The site on this DUF402 domain-containing protein from Exiguobacterium posed a familiar chemical problem. Its strands and loops mixed aliphatic and aromatic side chains with polar ones, so a binder had to cover greasy surface without leaving buried polar groups short of hydrogen-bond partners.

Target sequence: MIKKRYADRRDWRRITQRHYVHEQVENEVFNGHVTLLQLIEVTSPLDVRYGDEIVRIADAGYVWVQQFPIDAHHAVTSMYDAAGQLVQTYIDICLRTGLEDGRVYWEDLFLDLIALPSGQVVSRCG

The starting binder was a 114-residue nanobody (VHH): DVQLQESGGGLVQAGGSLRLSCAASGSISSFDIVGWWRQAPGKEREFVARIILNLITELADSVKGRFTISIDSAENTLALQMNRLKPEDTAVYYCFASRFRNYWGQGTQVTVSS

Backbone model:
């Protein structure tokens, strides 16, 4: 099943206050869409378990940098805590990405890779 | 592995200016985030300024209008221009870079005397 998702995360009820920026970027290291999602206020923190390790990926003050390379079949979300530290890099495998009424979207294939700052990589199917 | 080295710290009178530089062993523009944090004695490390994806610039409220962050592509350095310095800006300033991992410099002391 393919599900369309939007980078602004408007339908995600956990986020009660946000700051969202979208830029289209073409430079020597990247070509595509970049979004910044700042989680100003949330209803509750989000923790994800990887084996015995628990990683907090969302809470007040967190920043998600979301990258959508043009003509690619993946999207990358780098998640930063309130102290500015990277806690997780999340890679969605997708059918396509694009713009819909100015909103950045991707078509999620429910196959994901997670890279942790330790160097550990986790795959998920979901 | 990435190495970051700060320079340009020192003693300056209030109202003065300093320019900090951070050299990286790899291309400074290839990181997702580059920036400056600072830590005053007895306080937690706090955000000062960052550049996200070589595009989006953010500054802490306490330094807006006084500090400017930039990348010097020719020198492959990250810079922090600090103007109208106050005693409250006294701290160790750390260069930060991140992509897949977090990298910190060793820090450079900035002391602002009244």
């Amino acid at each position: 099943m393919i599900k369309k998702r939007y980078a602004d995360r408007r339908d995600w009820r956990r986020i009660t206050q946000r700051h969202y920026v979208h830029e289209q970027v073409e430079n020597e290291v990247f070509n595509g869409h970049v979004t910044l999602l700042q989680l100003i206020e949330v209803t509750s923190p989000l923790d994800v378990r990887y084996g015995d390790e628990i990683v907090r990926i969302a809470d007040a003050g967190y920043v998600w940098v979301q990258q959508f390379p043009i003509d690619a079949h993946h999207a990358v979300t780098s998640m930063y805590d309130a102290a500015g530290q990277l806690v997780q890099t999340y890679i969605d495998i997708c059918l396509r990405t694009g713009l819909e009424d100015g909103r950045v979207y991707w078509e999620d294939l429910f196959l994901d890779l997670i890279a942790l700052p330790s160097g550990q990589v986790v795959s998920r199917c979901g | 592995d990435v190495q970051l080295q700060e320079s340009g710290g020192g003693l300056v009178q209030a109202g003065g200016s300093l320019r900090l530089s951070c050299a990286a062993s790899g291309s400074i523009s290839s990181f997702d985030i580059v920036g400056w944090w600072r830590q005053a004695p007895g306080k937690e490390r706090e955000f000062v300024a960052r550049i996200i994806l070589n595009l989006i610039t953010e500054l802490a409220d306490s330094v807006k209008g006084r500090f400017t962050i930039s990348i010097d592509s020719a020198e492959n350095t990250l810079a922090l221009q600090m103007n109208r310095l106050k005693p409250e800006d006294t701290a160790v300033y750390y260069c930060f870079a991140s992509r897949f991992r977090n990298y910190w410099g060793q820090g450079t002391q900035v002391t602002v005397s009244s």

Every structure and outcome here was computed by structure prediction, and none was measured in an assay. Numbering runs sequentially along each chain and follows no antibody scheme. Each candidate carried a binder substitution made on the running best, which at first was the starting design.

## Candidate 1: F100->I

As a result of F100->I, predicted affinity decreased. F100 in CDR3 had rested against target T89, whereas the isoleucine variant could not be placed reliably. Isoleucine kept the hydrophobic character, so the ring's reach or flat shape probably mattered. F100 stayed.

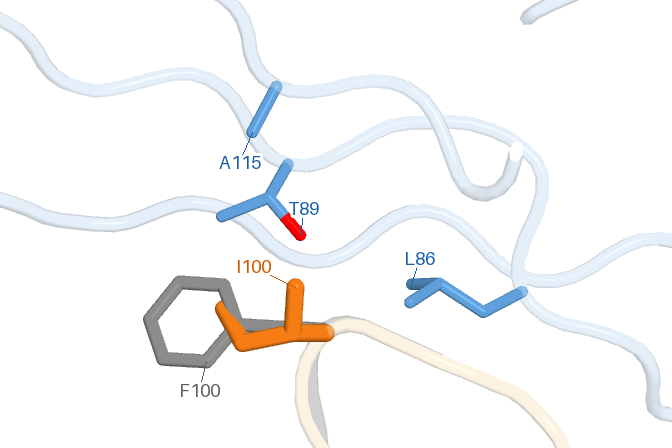
F100->I is shown with the old side chain in gray, the new one in orange, and target L86, T89 and A115 in blue. Here and below, any dashes link polar atoms that lie close in one sampled model; the discussion ignores those that don't recur across predictions.

## Candidate 2: I33->R

The I33->R variant's predicted binding fell far short of the running best. I33 in CDR1 had packed against target Y80, and with arginine the binding geometry became uncertain. A long, charged side chain was plausibly a poor replacement for compact hydrocarbon beside that ring, and the substitution was dropped.

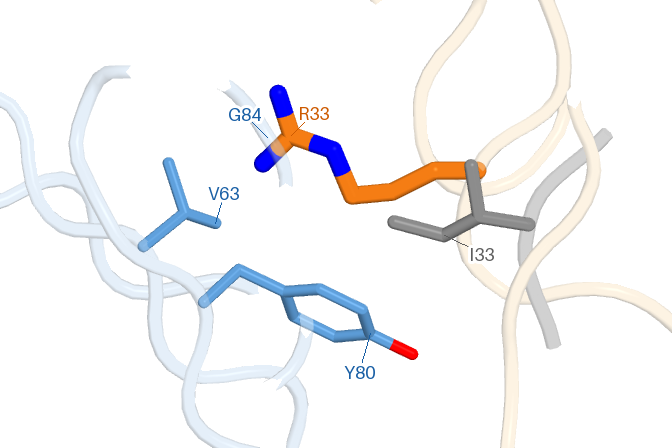
I33->R is shown with target V63, Y80 and G84.

## Candidate 3: N102->L

The N102->L variant's affinity was estimated to be far lower than that of the running best. N102 in CDR3 had lain against target Q85 and L86 and hydrogen-bonded to the L86 backbone. Leucine is similar in size but its side chain cannot make that bond, which may explain why no dependable pose emerged. N102 was retained.

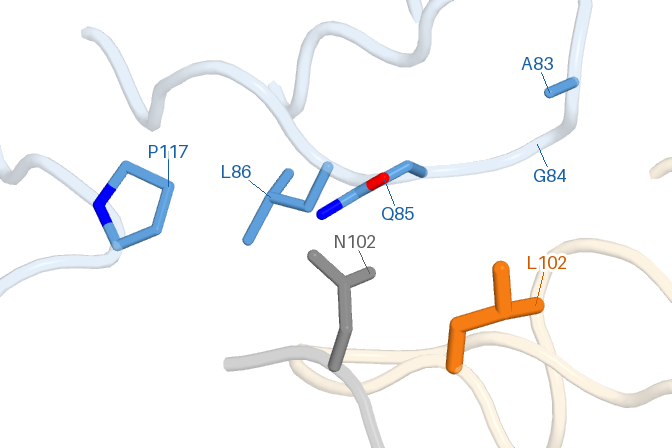
N102->L is shown with target A83, G84, Q85, L86 and P117.

## Candidate 4: F100->N

Modelled binding with F100->N worsened sharply. The phenylalanine's packing against target T89 gave way to an uncertain placement, and the substitution was discarded. Since isoleucine had cost less, the position appeared to value both hydrophobicity and the ring itself, and asparagine offered neither.

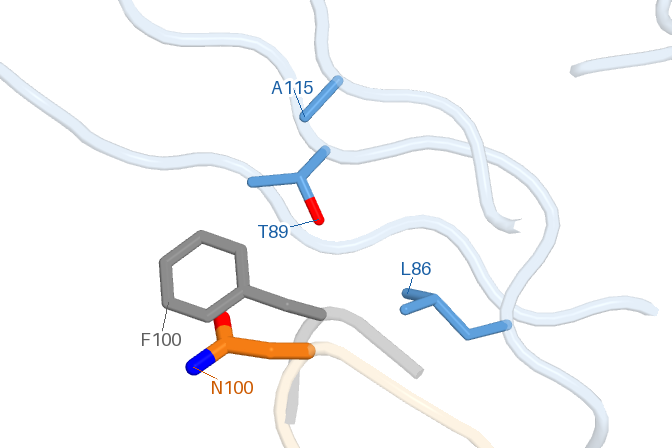
F100->N is shown with target L86, T89 and A115.

## Candidate 5: S98->M

S98->M was a large predicted regression from the running best. S98 in CDR3 had both packed against and hydrogen-bonded to target Y80, while the methionine variant found no convincing pose. Either the missing hydroxyl or the added bulk could have been responsible, and serine stayed.

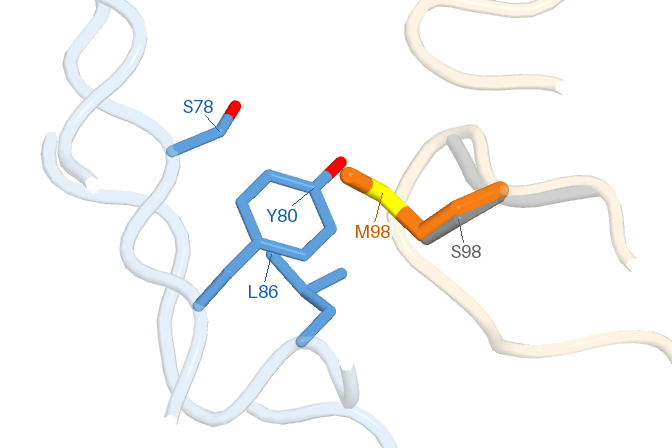
S98->M is overlaid on the earlier design's pose, with target S78, Y80 and L86.

## Candidate 6: S30->R

As a result of S30->R, predicted affinity increased. S30 in CDR1 had made no consistent target contact, whereas arginine just grazed target V29. Elsewhere, binder framework residue W37 gained packing against target G84. The arginine's own contact was so light that the benefit may have come from a small shift in how the nanobody sat. This candidate became the running best.

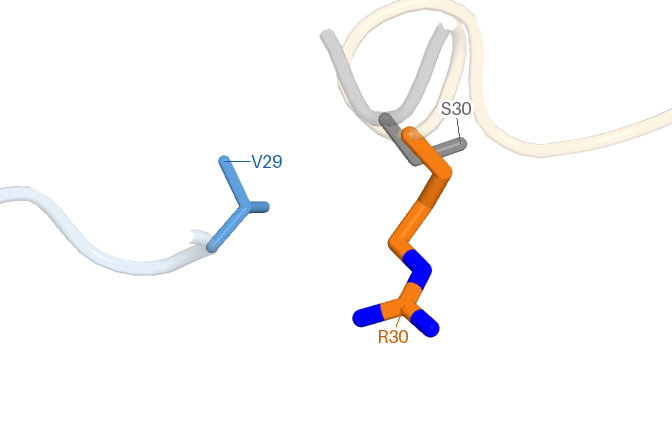
S30->R is shown with target V29.

## Candidate 7: S98->Y

The S98->Y variant's modelled binding underperformed the running best by a wide margin. In the R30 background, binder S98 still packed against target Y80, though without the earlier hydrogen bond. Tyrosine left the pose unresolved despite offering a hydroxyl, which pointed toward crowding. It was not kept.

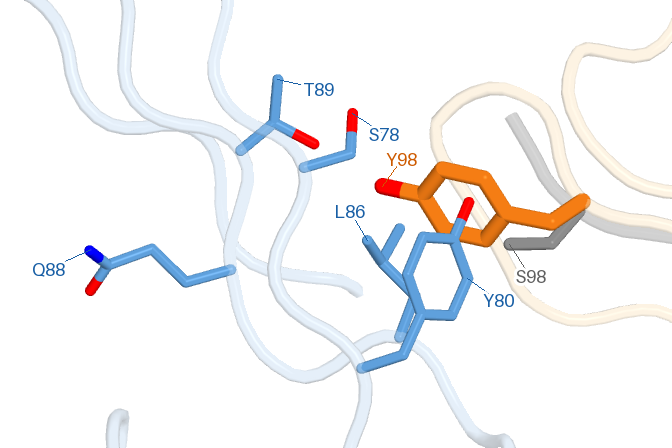
S98->Y is overlaid on the earlier design's pose, with target S78, Y80, L86, Q88 and T89.

## Candidate 8: F96->N

The F96->N variant's affinity was estimated to be far below that of the running best. F96, at the base of CDR3, had only brushed target G84 and Q85, yet the asparagine variant had no reliable placement. Such light contacts did not explain the loss, though the ring may have supported the binder's own loop. F96 stayed.

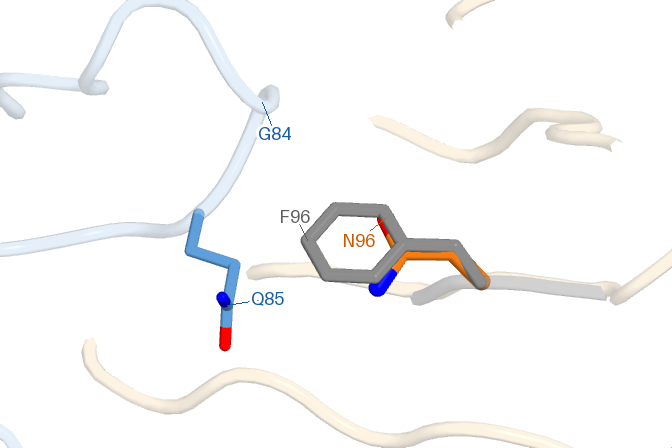
F96->N is overlaid on the earlier design's pose, with target G84 and Q85.

## Candidate 9: S98->G

Predicted binding with S98->G worsened. Serine's packing against target Y80 dwindled to a glancing contact. Removing the side chain probably left a gap and may have loosened CDR3, so the position seemed to have a lower size limit too. Glycine was set aside.

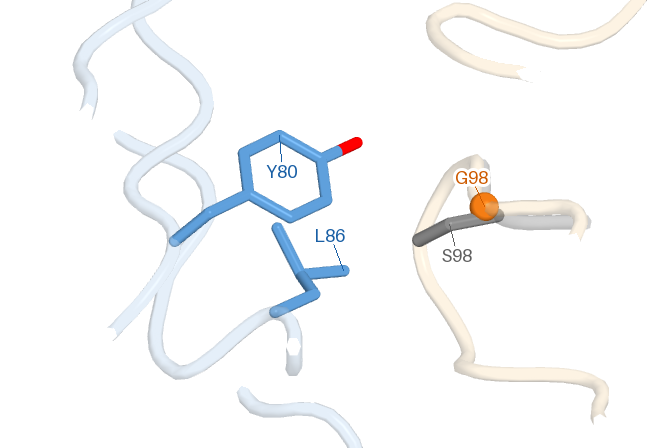
S98->G is shown with target Y80 and L86.

## Candidate 10: R50->E

R50->E was a steep computed regression from the running best. R50 in CDR2 had made only marginal contact with target V63, and the glutamate variant could not be positioned with confidence. Reversing the charge might have disturbed the local electrostatics, but the contact itself gave no clear explanation. Arginine was retained.

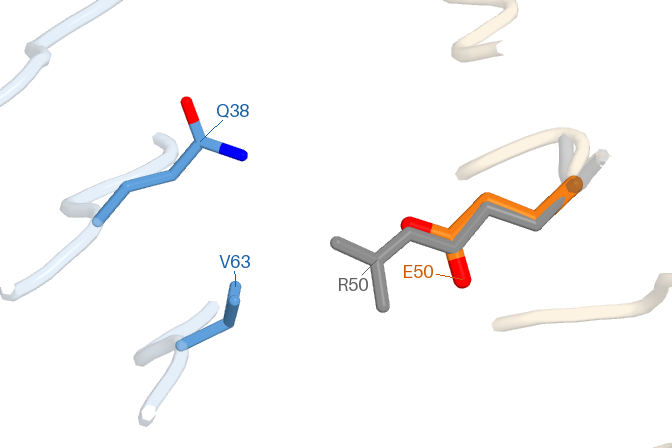
R50->E is overlaid on the earlier design's pose, with target Q38 and V63.

## Candidate 11: R50->V

As a result of R50->V, predicted affinity decreased greatly. Arginine's light touch on target V63 again gave way to an uncertain pose, and the substitution was dropped. Because neutral valine also fared badly, negative charge could not account for both results. Arginine's length or positive charge more likely mattered.

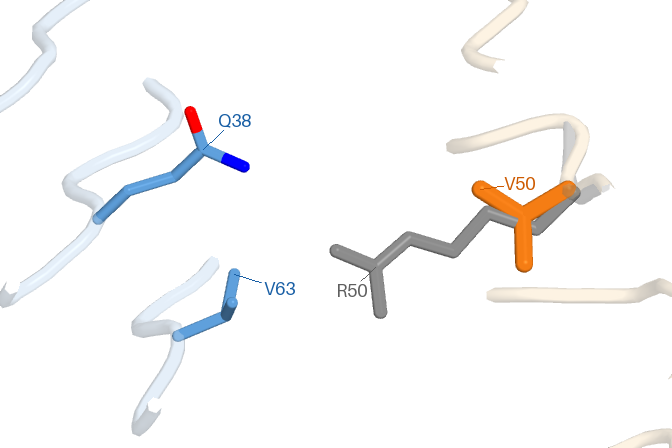
R50->V is overlaid on the earlier design's pose, with target Q38 and V63.

## Candidate 12: S98->I

The S98->I variant's predicted binding trailed far behind the running best. Serine had fitted against target Y80, but branched isoleucine yielded no trustworthy pose and was discarded. Together with methionine and tyrosine, it suggested a space too tight for large side chains, however well their chemistry might suit an aromatic neighbour.

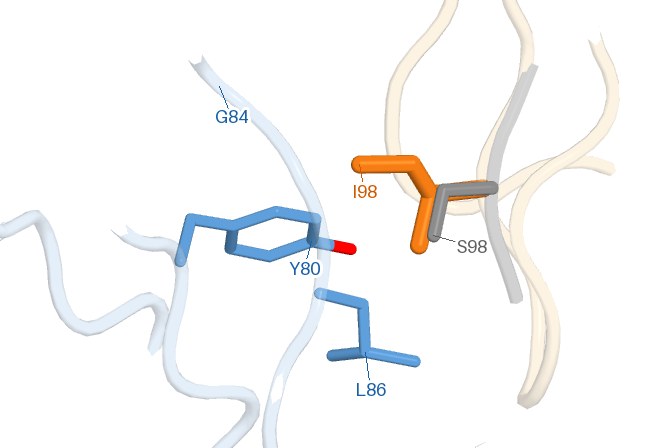
S98->I is overlaid on the earlier design's pose, with target Y80, G84 and L86.

## Candidate 13: F96->L

Computed binding with F96->L worsened severely. Phenylalanine had skimmed target G84 and Q85, and leucine, like asparagine, left the placement in doubt. Hydrophobicity alone therefore seemed insufficient, consistent with a structural role for the ring. F96 remained.

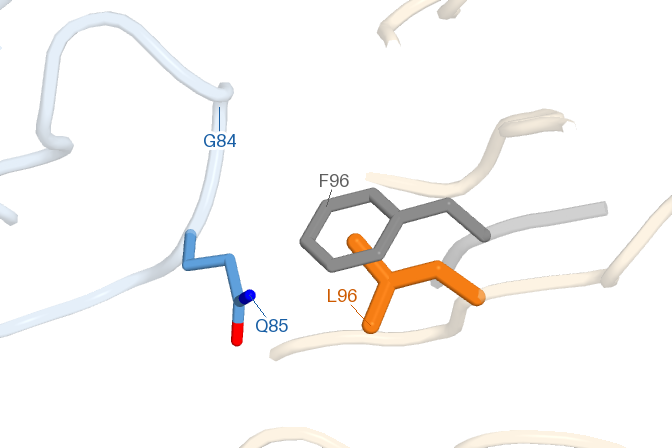
F96->L is shown with target G84 and Q85.

## Candidate 14: E58->S

E58->S brought essentially no predicted change from the running best. E58 in CDR2 had hydrogen-bonded to target Q38, while serine made no lasting target contact. That bond apparently added little, as often happens when water can satisfy the same groups. With no gain, E58 stayed.

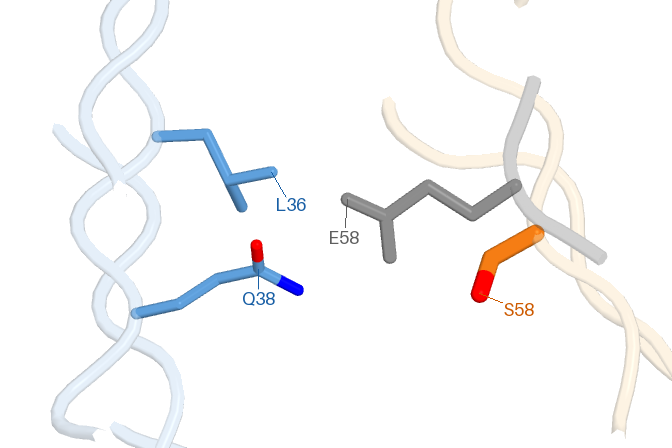
E58->S is shown with target L36 and Q38.

## Candidate 15: S98->A

As a result of S98->A, predicted affinity increased. Alanine preserved the packing against target Y80, and binder R101 gained contact with target P117. A methyl group plausibly filled the space that glycine had left empty, avoided the crowding of larger residues, and spared the cost of burying a hydroxyl. A98 was carried forward alongside R30.

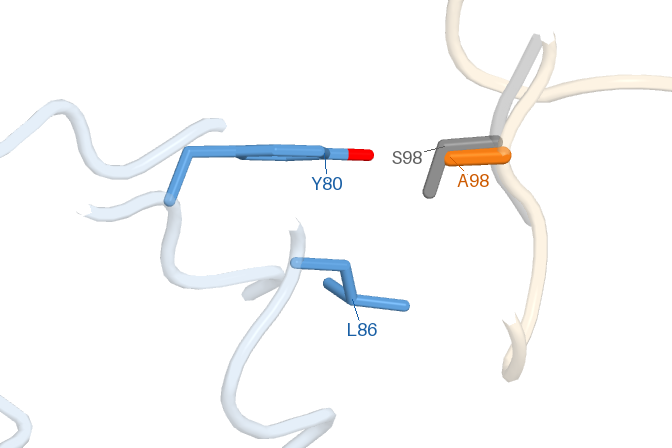
S98->A is shown with target Y80 and L86.

## Candidate 16: R99->L

The R99->L variant's modelled binding greatly underperformed the running best. R99 in CDR3 had only just reached target L86, and leucine held no consistent contact. So small a change in contacts did not explain so large a loss. R99 was kept.

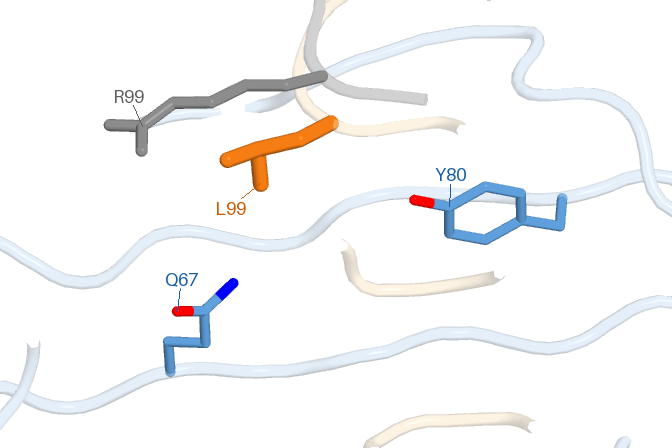
R99->L is shown with target Q67 and Y80.

## Candidate 17: L55->G

The L55->G variant's affinity was estimated to be far higher than that of the running best. L55 in CDR2 had packed against target V25, which glycine scarcely reached. However, the backbone of binder L53 gained a hydrogen bond to target N27, and binder D32 recovered the bond to target Q67 seen in the starting design. Binder W37 traded its hydrogen bond to the backbone of target A83 for packing against that residue.

Glycine's small size and backbone freedom may have let CDR2 settle better onto the strands, outweighing the lost leucine contact. The substitution was kept.

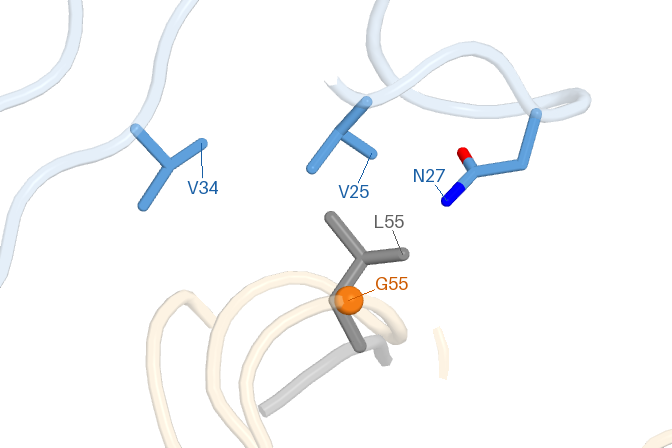
L55->G is shown with target V25, N27 and V34.

## The resulting design

The best design overall combined S30->R, S98->A and L55->G. It was predicted to bind far better than the start, and its interface was modelled with confidence.

Final sequence: DVQLQESGGGLVQAGGSLRLSCAASGSISRFDIVGWWRQAPGKEREFVARIILNGITELADSVKGRFTISIDSAENTLALQMNRLKPEDTAVYYCFAARFRNYWGQGTQVTVSS

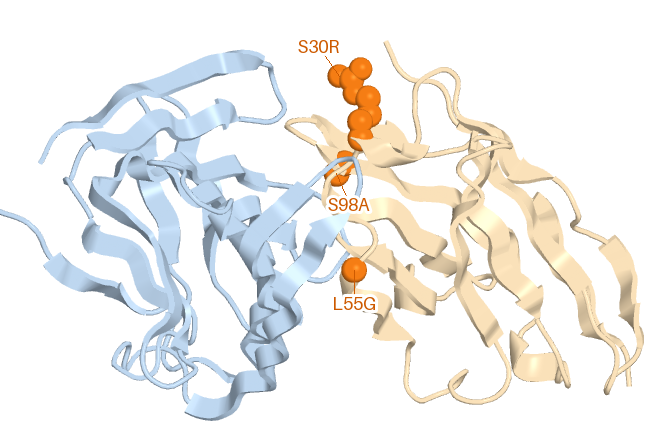
The final complex is shown with the target in pale blue, the binder in pale orange, and side chains that differ from the start as orange spheres.

## What the predictions favored

The predictions favored close nonpolar packing around target Y80, supplied in the final model by binder I33, F96 and A98. Position 98 preferred alanine, with serine next, while glycine and especially the bulky residues fared worse. Phenylalanine beat both alternatives at 96 and also at 100, where it lay against target T89 and A115. At binder position 102, the preference was for an amide able to bond to the backbone of target L86.

Along the strands, binder I52, L53 and I56 covered hydrophobic target residues including V21, V34, L36 and V65, while binder D32 hydrogen-bonded to target Q67 and S78. Those binder positions were never varied, so their preferences remained untested. Glycine was favored at binder position 55 and arginine at 30, whereas 58 accepted glutamate or serine.

The changes to avoid, on these predictions, were bulk at 98, arginine at 33, leucine at 102, and loss of the ring at 96 or 100. Binder R50 and R99 were also worth keeping, since every replacement tried was costly even though their target contacts had looked minor.